# An antibody Fv against an actinomycete transcriptional regulator

The binder covered a largely acidic surface of a transcriptional regulator from Actinomycetes, where helices and their connecting loops placed carboxylates beside aromatic and aliphatic side chains. All structures and binding effects described here were predicted by computation, and none was measured.

Target sequence: MKPQTAAKKLNIYLPATPQEFQDSTVSHDEFVALQSDPPQWLQDLRREGPHPRPEVARKLGITITALKANDMDKPLTTADIKALLENQPEWLRSARSSLAENRPGAGTDES

Starting Fv: VH: QITLKESGPTLVKPTQTLTLTCTVSGFSVSDKGVHWIRQPPGKALEWLGVIYAKGKTNYNAAFMSRLTITKDNSKNQVVLTMNNMDPVDTATYYCARLSFGESIFVYWGQGTLVTVSS VL: DIQMTQSPSSLSASVGDRVTITCKASQDISKYLAWYQQKPGKAPKLLIYDASTRYTGVPDRFSGSGYGTDFTFTISSLQPEDIATYFCQQYRSSSLTFGQGTKLEIK

Folding the sequences together gives this model.
């Protein structure tokens, strides 16, 4: 598979991976090995980021559309996301409330 | 079985161009990058550069003005060309490949000593 | 480029001794450091990667530690076959660099 496909399946931000990974082909067996025995760089990238757009949206509890609408369509680290959640700007508070209201059985939190 | 083997001249005169060939088996140079590394006698290893699977190169800045790495995917070969050789370029030249995933040199050629002298 | 400074440049020790070699990186390389063993006339062999992980088949007497800029390689009980030169190498950046090496000899 192409490295872009592998990064998507791994939920990682491709430009933050080793250059050798970005410019290689990934066999099925190699991909399985990355999942079952992740190298240190993959473990660090998953934990700390920077994260790809879908993962940023998921961690913030908002849609990708909301990220784009607020000029936050960029790779964020885990630390960046934590800081945003601790000191939520109004756009983020509104976007989180909108998504939470659309979930069955979801409660409303003061964030 | 992954193997790499360097071939080419063992003696080069000052100012001449060195051309070394790395022939690989057990993987395709269209799938993985190949690196060149040299070691002057009794001195440290020096990374020279890489040609990646897609054909992009990255060179050590100290050598980039006279270094070219190319490949032939059909022959499964990588070629090092170094212009304007000098006696200080006398070294053992290795081609090597990283382990996939760990990004560490696991596969090395046996090396070839290139002597630069009059 | 990230410079790797190794010390000492040479070391003499007796069989059974504990041997310690250090590498310093000119900037933070996290855990992206490998240690290699090289015997005369041979290509380097990988011993340790990701600062502390032994490569397959490497004896338990070889170990590594460190994070950031300061790294240590240890042989817990020196054996006669461990006479070699030892190199560190960073792979934090795509411009790879090696330490200058430590030549290990038996007293």
């Amino acid at each position: 598979m192409k490295p872009q496909t592998a990064a998507k399946k791994l939920n990682i931000y491709l430009p933050a991976t080793p250059q050798e990974f970005q410019d290689s082909t990934v066999s099925h067996d190699e991909f399985v090995a990355l999942q079952s025995d992740p190298p240190q760089w993959l473990q660090d990238l998953r934990r700390e980021g920077p994260h790809p757009r879908p993962e940023v949206a998921r961690k913030l509890g908002i849609t990708i559309t909301a990220l784009k609408a607020n000029d936050m369509d960029k790779p964020l680290t885990t630390a960046d996301i934590k800081a945003l959640l601790e000191n939520q700007p109004e756009w983020l508070r509104s976007a989180r409330s909108s998504l939470a209201e659309n979930r069955p059985g979801a409660g409303t939190d003061e964030s | 079985q992954i193997t790499l083997k360097e071939s080419g001249p063992t003696l080069v005169k000052p100012t001449q161009t060195l051309t070394l060939t790395c022939t690989v088996s057990g993987f395709s140079v269209s799938d993985k990058g190949v690196h060149w590394i040299r070691q002057p006698p009794g001195k440290a290893l020096e990374w020279l550069g890489v040609i990646y699977a897609k054909g992009k190169t990255n060179y050590n800045a100290a050598f980039m003005s006279r270094l070219t790495i190319t490949k032939d995917n059909s022959k499964n070969q990588v070629v090092l060309t170094m212009n304007n050789m000098d006696p200080v370029d006398t070294a053992t030249y290795y081609c090597a490949r990283l382990s996939f995933g760990e990004s560490i040199f696991v596969y090395w050629g046996q090396g070839t000593l290139v002597t630069v002298s009059s | 480029d990230i410079q790797m400074t190794q010390s000492p440049s040479s070391l003499s020790a007796s069989v059974g001794d504990r041997v310690t070699i250090t590498c310093k990186a000119s900037q933070d390389i996290s855990k992206y450091l490998a240690w290699y063993q090289q015997k005369p006339g041979k290509a380097p062999k990988l011993l340790i990667y990701d600062a502390s992980t032994r490569y397959t088949g490497v004896p338990d007497r070889f170990s590594g530690s460190g994070y950031g800029t300061d790294f240590t390689f240890t042989i817990s009980s020196l054996q006669p076959e461990d006479i070699a030169t030892y190199f560190c190498q960073q792979y934090r950046s795509s411009s790879l660099t090696f330490g200058q090496g430590t030549k290990l000899e038996i007293k």

Residues are numbered sequentially along each chain. Initially, the heavy chain lay across target residues between Q19 and W41, while the light chain met target Q40, W41 and D44. Each variant was built on and compared with the template, the best design up to that point.

## The heavy-chain loops over the acidic face

Heavy-chain G101->V replaced a CDR-H3 glycine whose backbone hydrogen-bonded to target W41. Predicted binding was stronger than the template's, and the edit was kept. Valine lost that bond but rested against target E30, A33, L34 and P39, suggesting that nonpolar contact outweighed the loss.

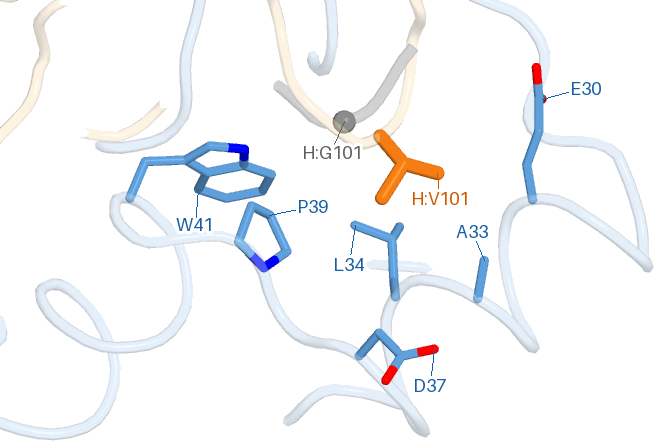
Heavy-chain G101->V, with the old residue in gray, the new in orange, and target residues including E30, A33, L34 and P39 in blue. These views use one predicted model apiece and draw its polar contacts as dashes; only those that persist from model to model count as bonds in the text.

Heavy-chain D31->N and Y52->N altered an aspartate hydrogen-bonded to target T25 and a tyrosine lying against target Q19, E20 and D23. Carrying both, the binder formed a far weaker modelled interaction than the template. N31 kept the backbone pairing but lost the other hydrogen bond, N52 reached only target D23, and heavy-chain G33 and H35 lost their bonds to target E20. Removing the ring may have loosened the surrounding site.

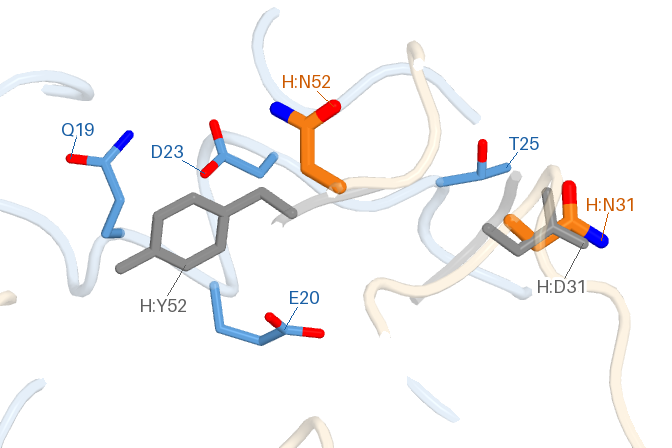
Heavy-chain D31->N and Y52->N with target Q19, E20, D23 and T25.

Heavy-chain L98->V shortened a side chain touching target E20. After this edit, predicted affinity was lower, so leucine stayed. Valine still touched the glutamate, and the contacts offered no clear explanation, although a smaller residue may have filled the space less well.

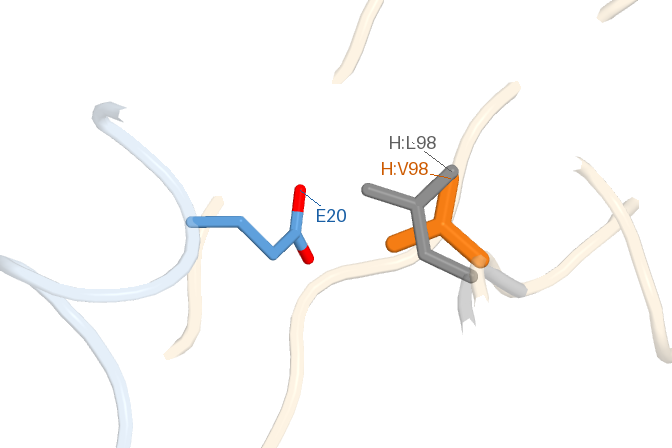
Heavy-chain L98->V beside target E20.

## The light-chain edge and neighbouring CDR-H3

Light-chain K31->R and T53->R changed a lysine resting on target Q40 and a threonine without a steady partner. This variant was predicted to bind more strongly and became the template. R31 preserved the existing contact, while R53 formed a salt bridge with target D37 and a hydrogen bond to the backbone of target P38. These bonds plausibly supplied the gain, though the edits were made together.

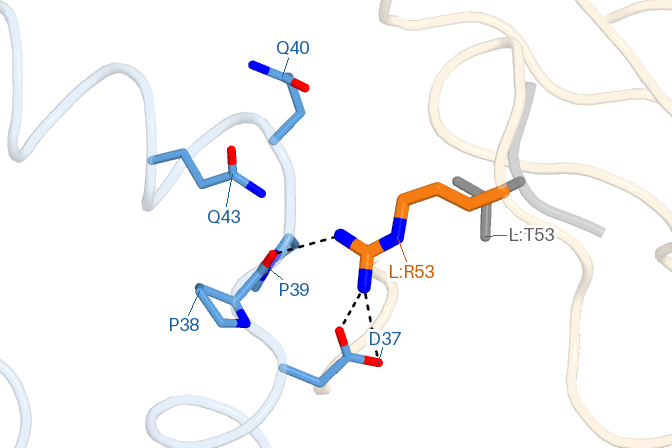
Light-chain T53->R with target D37, P38, P39, Q40 and Q43.

Heavy-chain L98->W and S103->P replaced the leucine against target E20 and a serine hydrogen-bonded to target W41. With both, the modelled interaction was stronger than the template's, and both were carried forward. Tryptophan lay against target E20, and proline against target P39 and W41. Heavy-chain R97 gained a salt bridge to target E30, while heavy-chain F100 gained contact with target L34 and a backbone hydrogen bond to target W41. Added bulk and rigidity may together have seated the loop better.

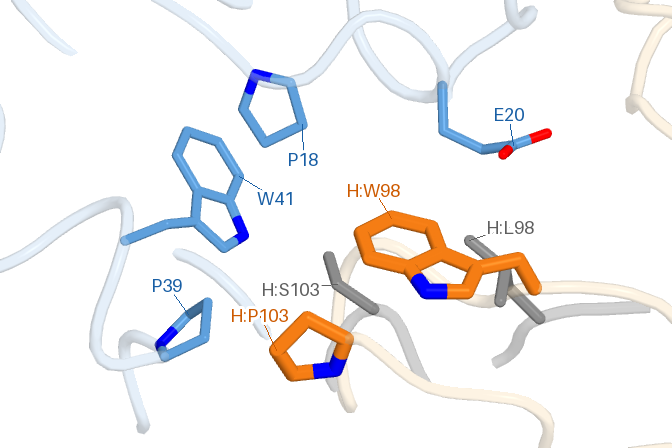
Heavy-chain L98->W and S103->P with target P18, E20, P39 and W41.

Light-chain S30->I and R31->Y replaced a serine grazing target D44 and the arginine against target Q40. After these edits, expected affinity was lower, and neither was kept. Isoleucine found no steady partner, while tyrosine retained the glutamine contact. Losing a positive charge near an acidic surface was a possible cause.

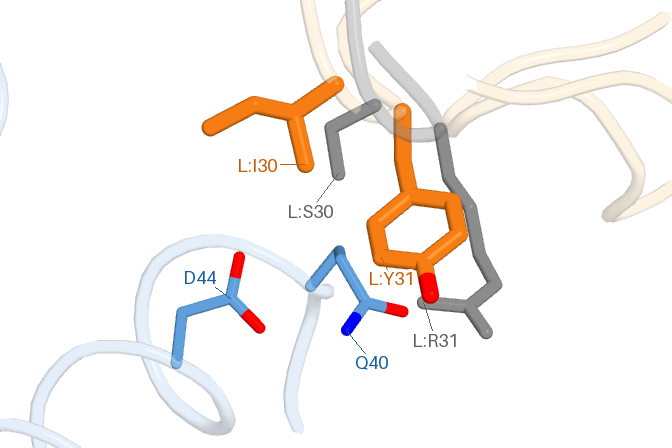
Light-chain S30->I and R31->Y with target Q40 and D44.

## The centre of the interface

Heavy-chain G33->P and W98->F altered neighbours of target E20, which the glycine brushed and the tryptophan leaned on. The variant's computed binding was weaker than the template's. Both new residues touched the glutamate, but heavy-chain Y52 lost contact with it and heavy-chain K54 with target D23. Either proline's constrained backbone or the smaller ring could have shifted the adjacent loop.

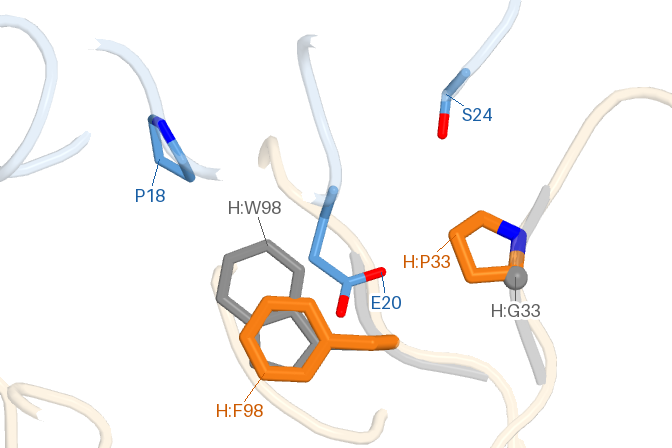
Heavy-chain G33->P and W98->F with target P18, E20 and S24.

Heavy-chain R97->K and F100->R changed the salt-bridge partner of target E30 and a ring nestled among target E20, F21, S24, V26, E30 and L34. Carrying this pair, the binder was predicted to interact far more weakly than the template. Neither replacement held a steady contact, and heavy-chain D31 detached from target T25. Arginine probably suited the partly hydrophobic site poorly, and lysine may have lacked the reach for the bridge.

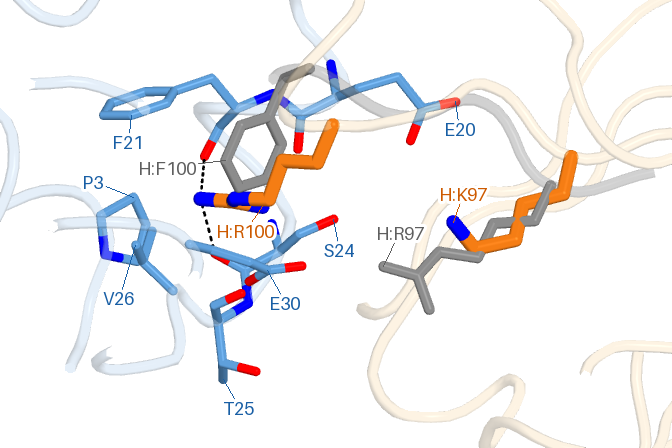
Heavy-chain R97->K and F100->R with target residues including F21, T25, V26 and E30.

Heavy-chain V101->I enlarged a residue touching target E30 and L34, while light-chain Y32->D replaced a tyrosine that lay against target Q40 and W41 and hydrogen-bonded to target D44. Afterwards, predicted affinity was far lower. Isoleucine kept valine's contacts and added target A33, whereas aspartate made no lasting contact. Exchanging the ring for a negative charge near another carboxylate seemed the likelier cause.

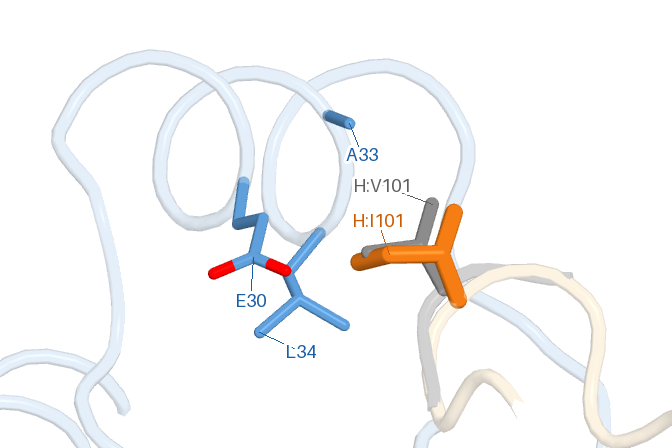
Heavy-chain V101->I with target E30, A33 and L34.

Heavy-chain W98->R and V101->K placed positive charges where tryptophan had met target E20 and valine had met target E30 and L34. This variant's modelled binding was far weaker than the template's. R98 formed a salt bridge with target E20 and K101 with target D37, but heavy-chain R97 lost its bridge to target E30, and heavy-chain D31 lost part of its hold on target T25. The new pairs probably did not repay those losses and the cost of removing charges from water.

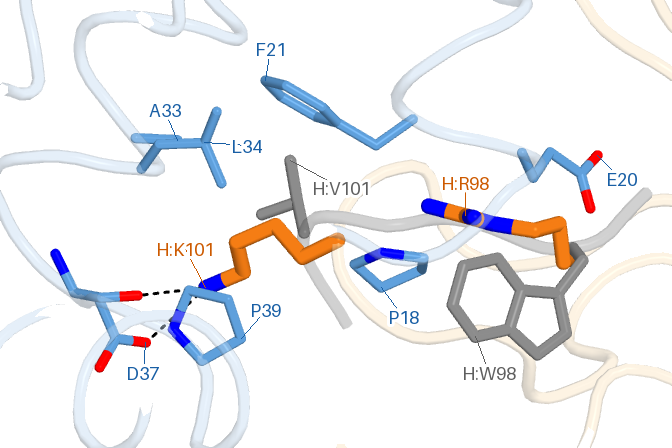
Heavy-chain W98->R and V101->K with target residues including E20, L34, D37 and P39.

## The rim of the interface

Light-chain R53->L removed the arginine bonded to target D37 and the backbone of target P38. With leucine there, the computed interaction was weaker than the template's. The binder adopted a different pose, with the leucine against target Q43, R46 and R47. This single edit supported the inference that arginine's polar bonds helped anchor the light chain.

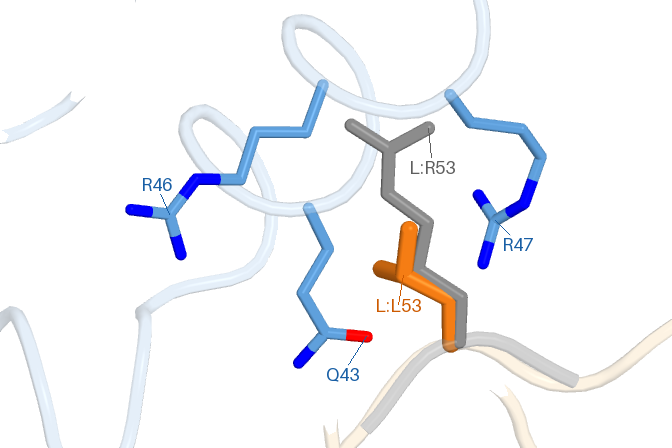
Light-chain R53->L with target Q43, R46 and R47, the old binder superimposed on the new pose.

Heavy-chain K56->S and light-chain S30->N changed a lysine skimming target Q19 and D23 and the serine near target D44. After both edits, predicted affinity was about the same, and the template was retained. N30 hydrogen-bonded to target D44, while S56 only grazed target D23. An exposed hydrogen bond may have offered little advantage over water.

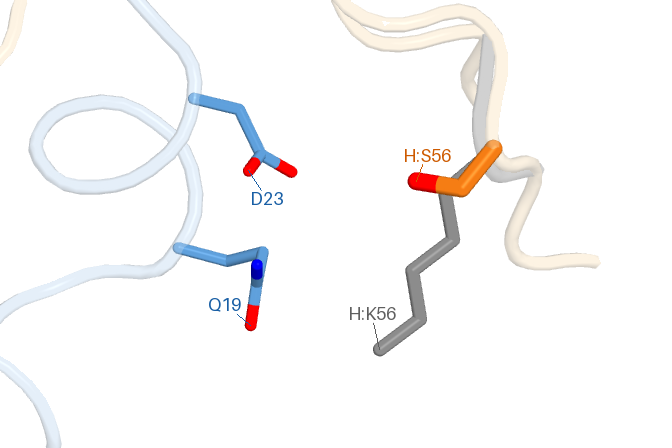
Heavy-chain K56->S with target Q19 and D23.

Light-chain S30->K and D50->M replaced that same serine and an aspartate that touched target Q40 and hydrogen-bonded to its backbone. The variant was expected to bind more weakly than the template. Lysine formed a salt bridge with target E48, but methionine kept only the contact without the bond, and light-chain R53 lost its bond to target P38. Those backbone bonds may have mattered more than a peripheral charge pair.

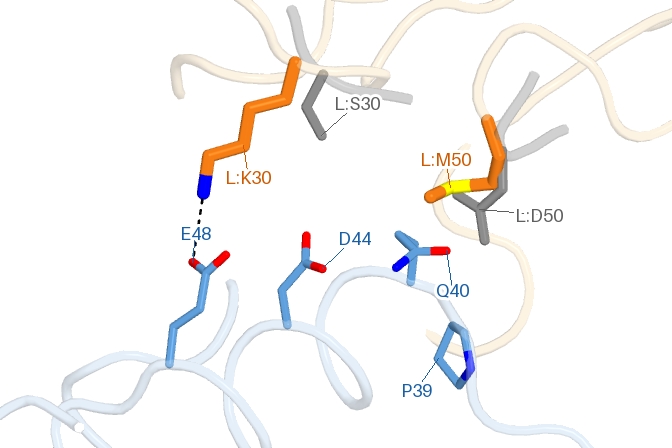
Light-chain S30->K and D50->M with target P39, Q40, D44 and E48.

## CDR-H3 and the surrounding loops

Heavy-chain V101->Y and light-chain R31->Y replaced the valine against target E30 and L34 and the arginine against target Q40. Carrying both tyrosines, the binder formed a far weaker predicted interaction than the template. Light-chain Y31 stayed against the glutamine, while heavy-chain Y101 extended to target F21, V26 and W41 and hydrogen-bonded to target E30. Heavy-chain F100 lost target F21 and heavy-chain R97 lost its salt bridge, suggesting that the large ring had displaced its neighbours.

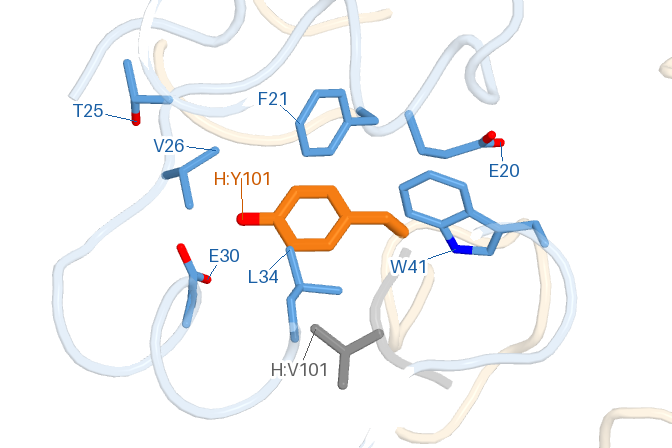
Heavy-chain V101->Y with target residues including F21, V26, E30 and W41, the old binder superimposed on the new pose.

Heavy-chain K56->S and W98->D changed the lysine near target Q19 and D23 and the tryptophan against target E20. Following these edits, computed affinity was far lower. The pose changed, leaving D98 without a steady partner and S56 hydrogen-bonded to target Q88. Since the serine had been tolerated in another pairing, the likelier cause was the loss of the ring, compounded by repulsion from target E20.

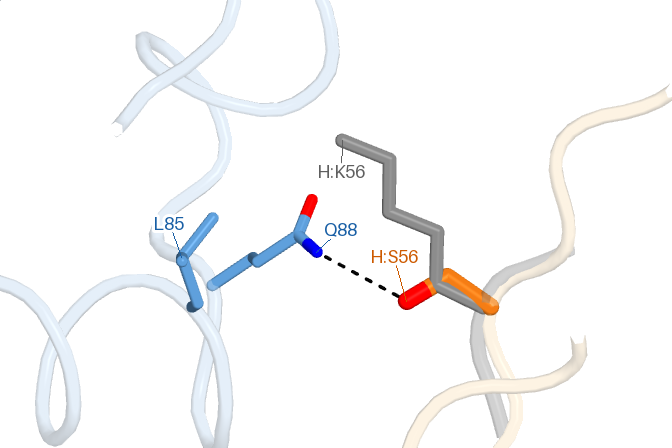
Heavy-chain K56->S with target L85 and Q88, the old binder superimposed on the new pose.

Light-chain S30->H replaced the serine at the fringe of target D44. Predicted binding was on par with that of the template, which remained in place. Histidine likewise only brushed the aspartate, consistent with a position that contributed little.

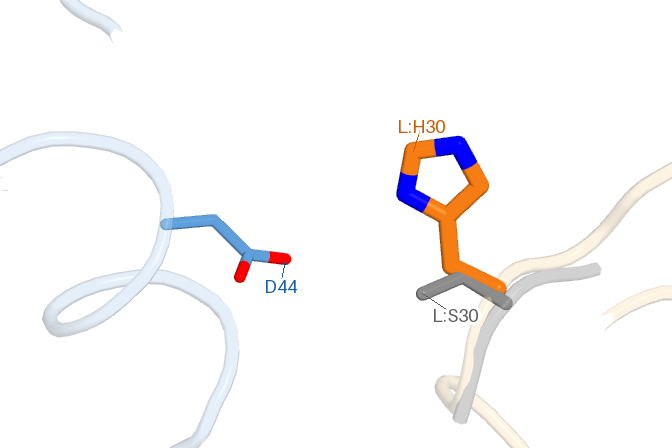
Light-chain S30->H beside target D44.

Heavy-chain H35->Y and I104->G changed a histidine hydrogen-bonded to target E20 and an isoleucine without steady target contact. With this pair, the modelled interaction was stronger than the template's, and both edits were kept. Tyrosine maintained the hydrogen bond, and glycine stayed off the target. Light-chain R53 gained a bond to the backbone of target D37, while heavy-chain F100 and P103 lost contact with target S24 and W41, respectively. These shifts did not clearly explain the gain.

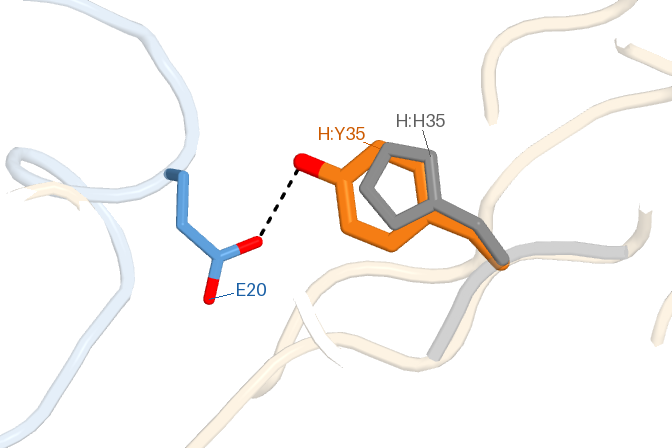
Heavy-chain H35->Y beside target E20.

## The interface as a whole

The best design combined heavy-chain H35->Y, L98->W, G101->V, S103->P and I104->G with light-chain K31->R and T53->R. Its predicted binding was far stronger than that of the starting Fv, and its interface was modelled with confidence.

Best design: VH: QITLKESGPTLVKPTQTLTLTCTVSGFSVSDKGVYWIRQPPGKALEWLGVIYAKGKTNYNAAFMSRLTITKDNSKNQVVLTMNNMDPVDTATYYCARWSFVEPGFVYWGQGTLVTVSS VL: DIQMTQSPSSLSASVGDRVTITCKASQDISRYLAWYQQKPGKAPKLLIYDASRRYTGVPDRFSGSGYGTDFTFTISSLQPEDIATYFCQQYRSSSLTFGQGTKLEIK

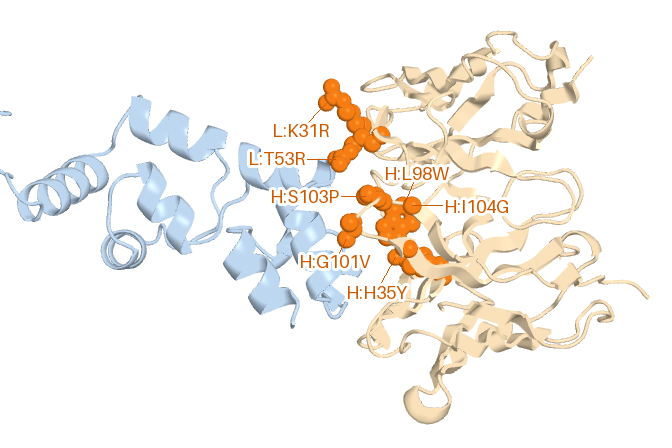
The whole final complex, with the target in pale blue, the binder in pale orange, and side chains differing from the start as orange spheres.

The predictions favored a largely nonpolar CDR-H3 contact surface: heavy-chain F100 against target F21, V26 and L34, a compact valine at heavy-chain 101, a bulky uncharged residue at heavy-chain 98, and heavy-chain P103 against target P39. Around it, they favored heavy-chain Y35 and Y52 at target E20, heavy-chain D31 bonded to target T25, and basic heavy-chain K32 and R97 at target E30. Light-chain Y32, D50 and R53 supplied an aromatic ring, hydrogen bonds and a salt bridge to the target stretch from D37 to D44. Single edits supported the choices at heavy-chain 98 and 101 and light-chain 53, whereas the others rested on paired edits or contacts alone.

The predictions disfavored variants that put charges at heavy-chain 98, 100 or 101, a large ring at heavy-chain 101, or small polar residues in place of the contacting tyrosines. No variant at light-chain 30 brought a gain. Despite the target's acidity, positive charge appeared most useful where it added bonds at the edge while leaving the central contacts intact.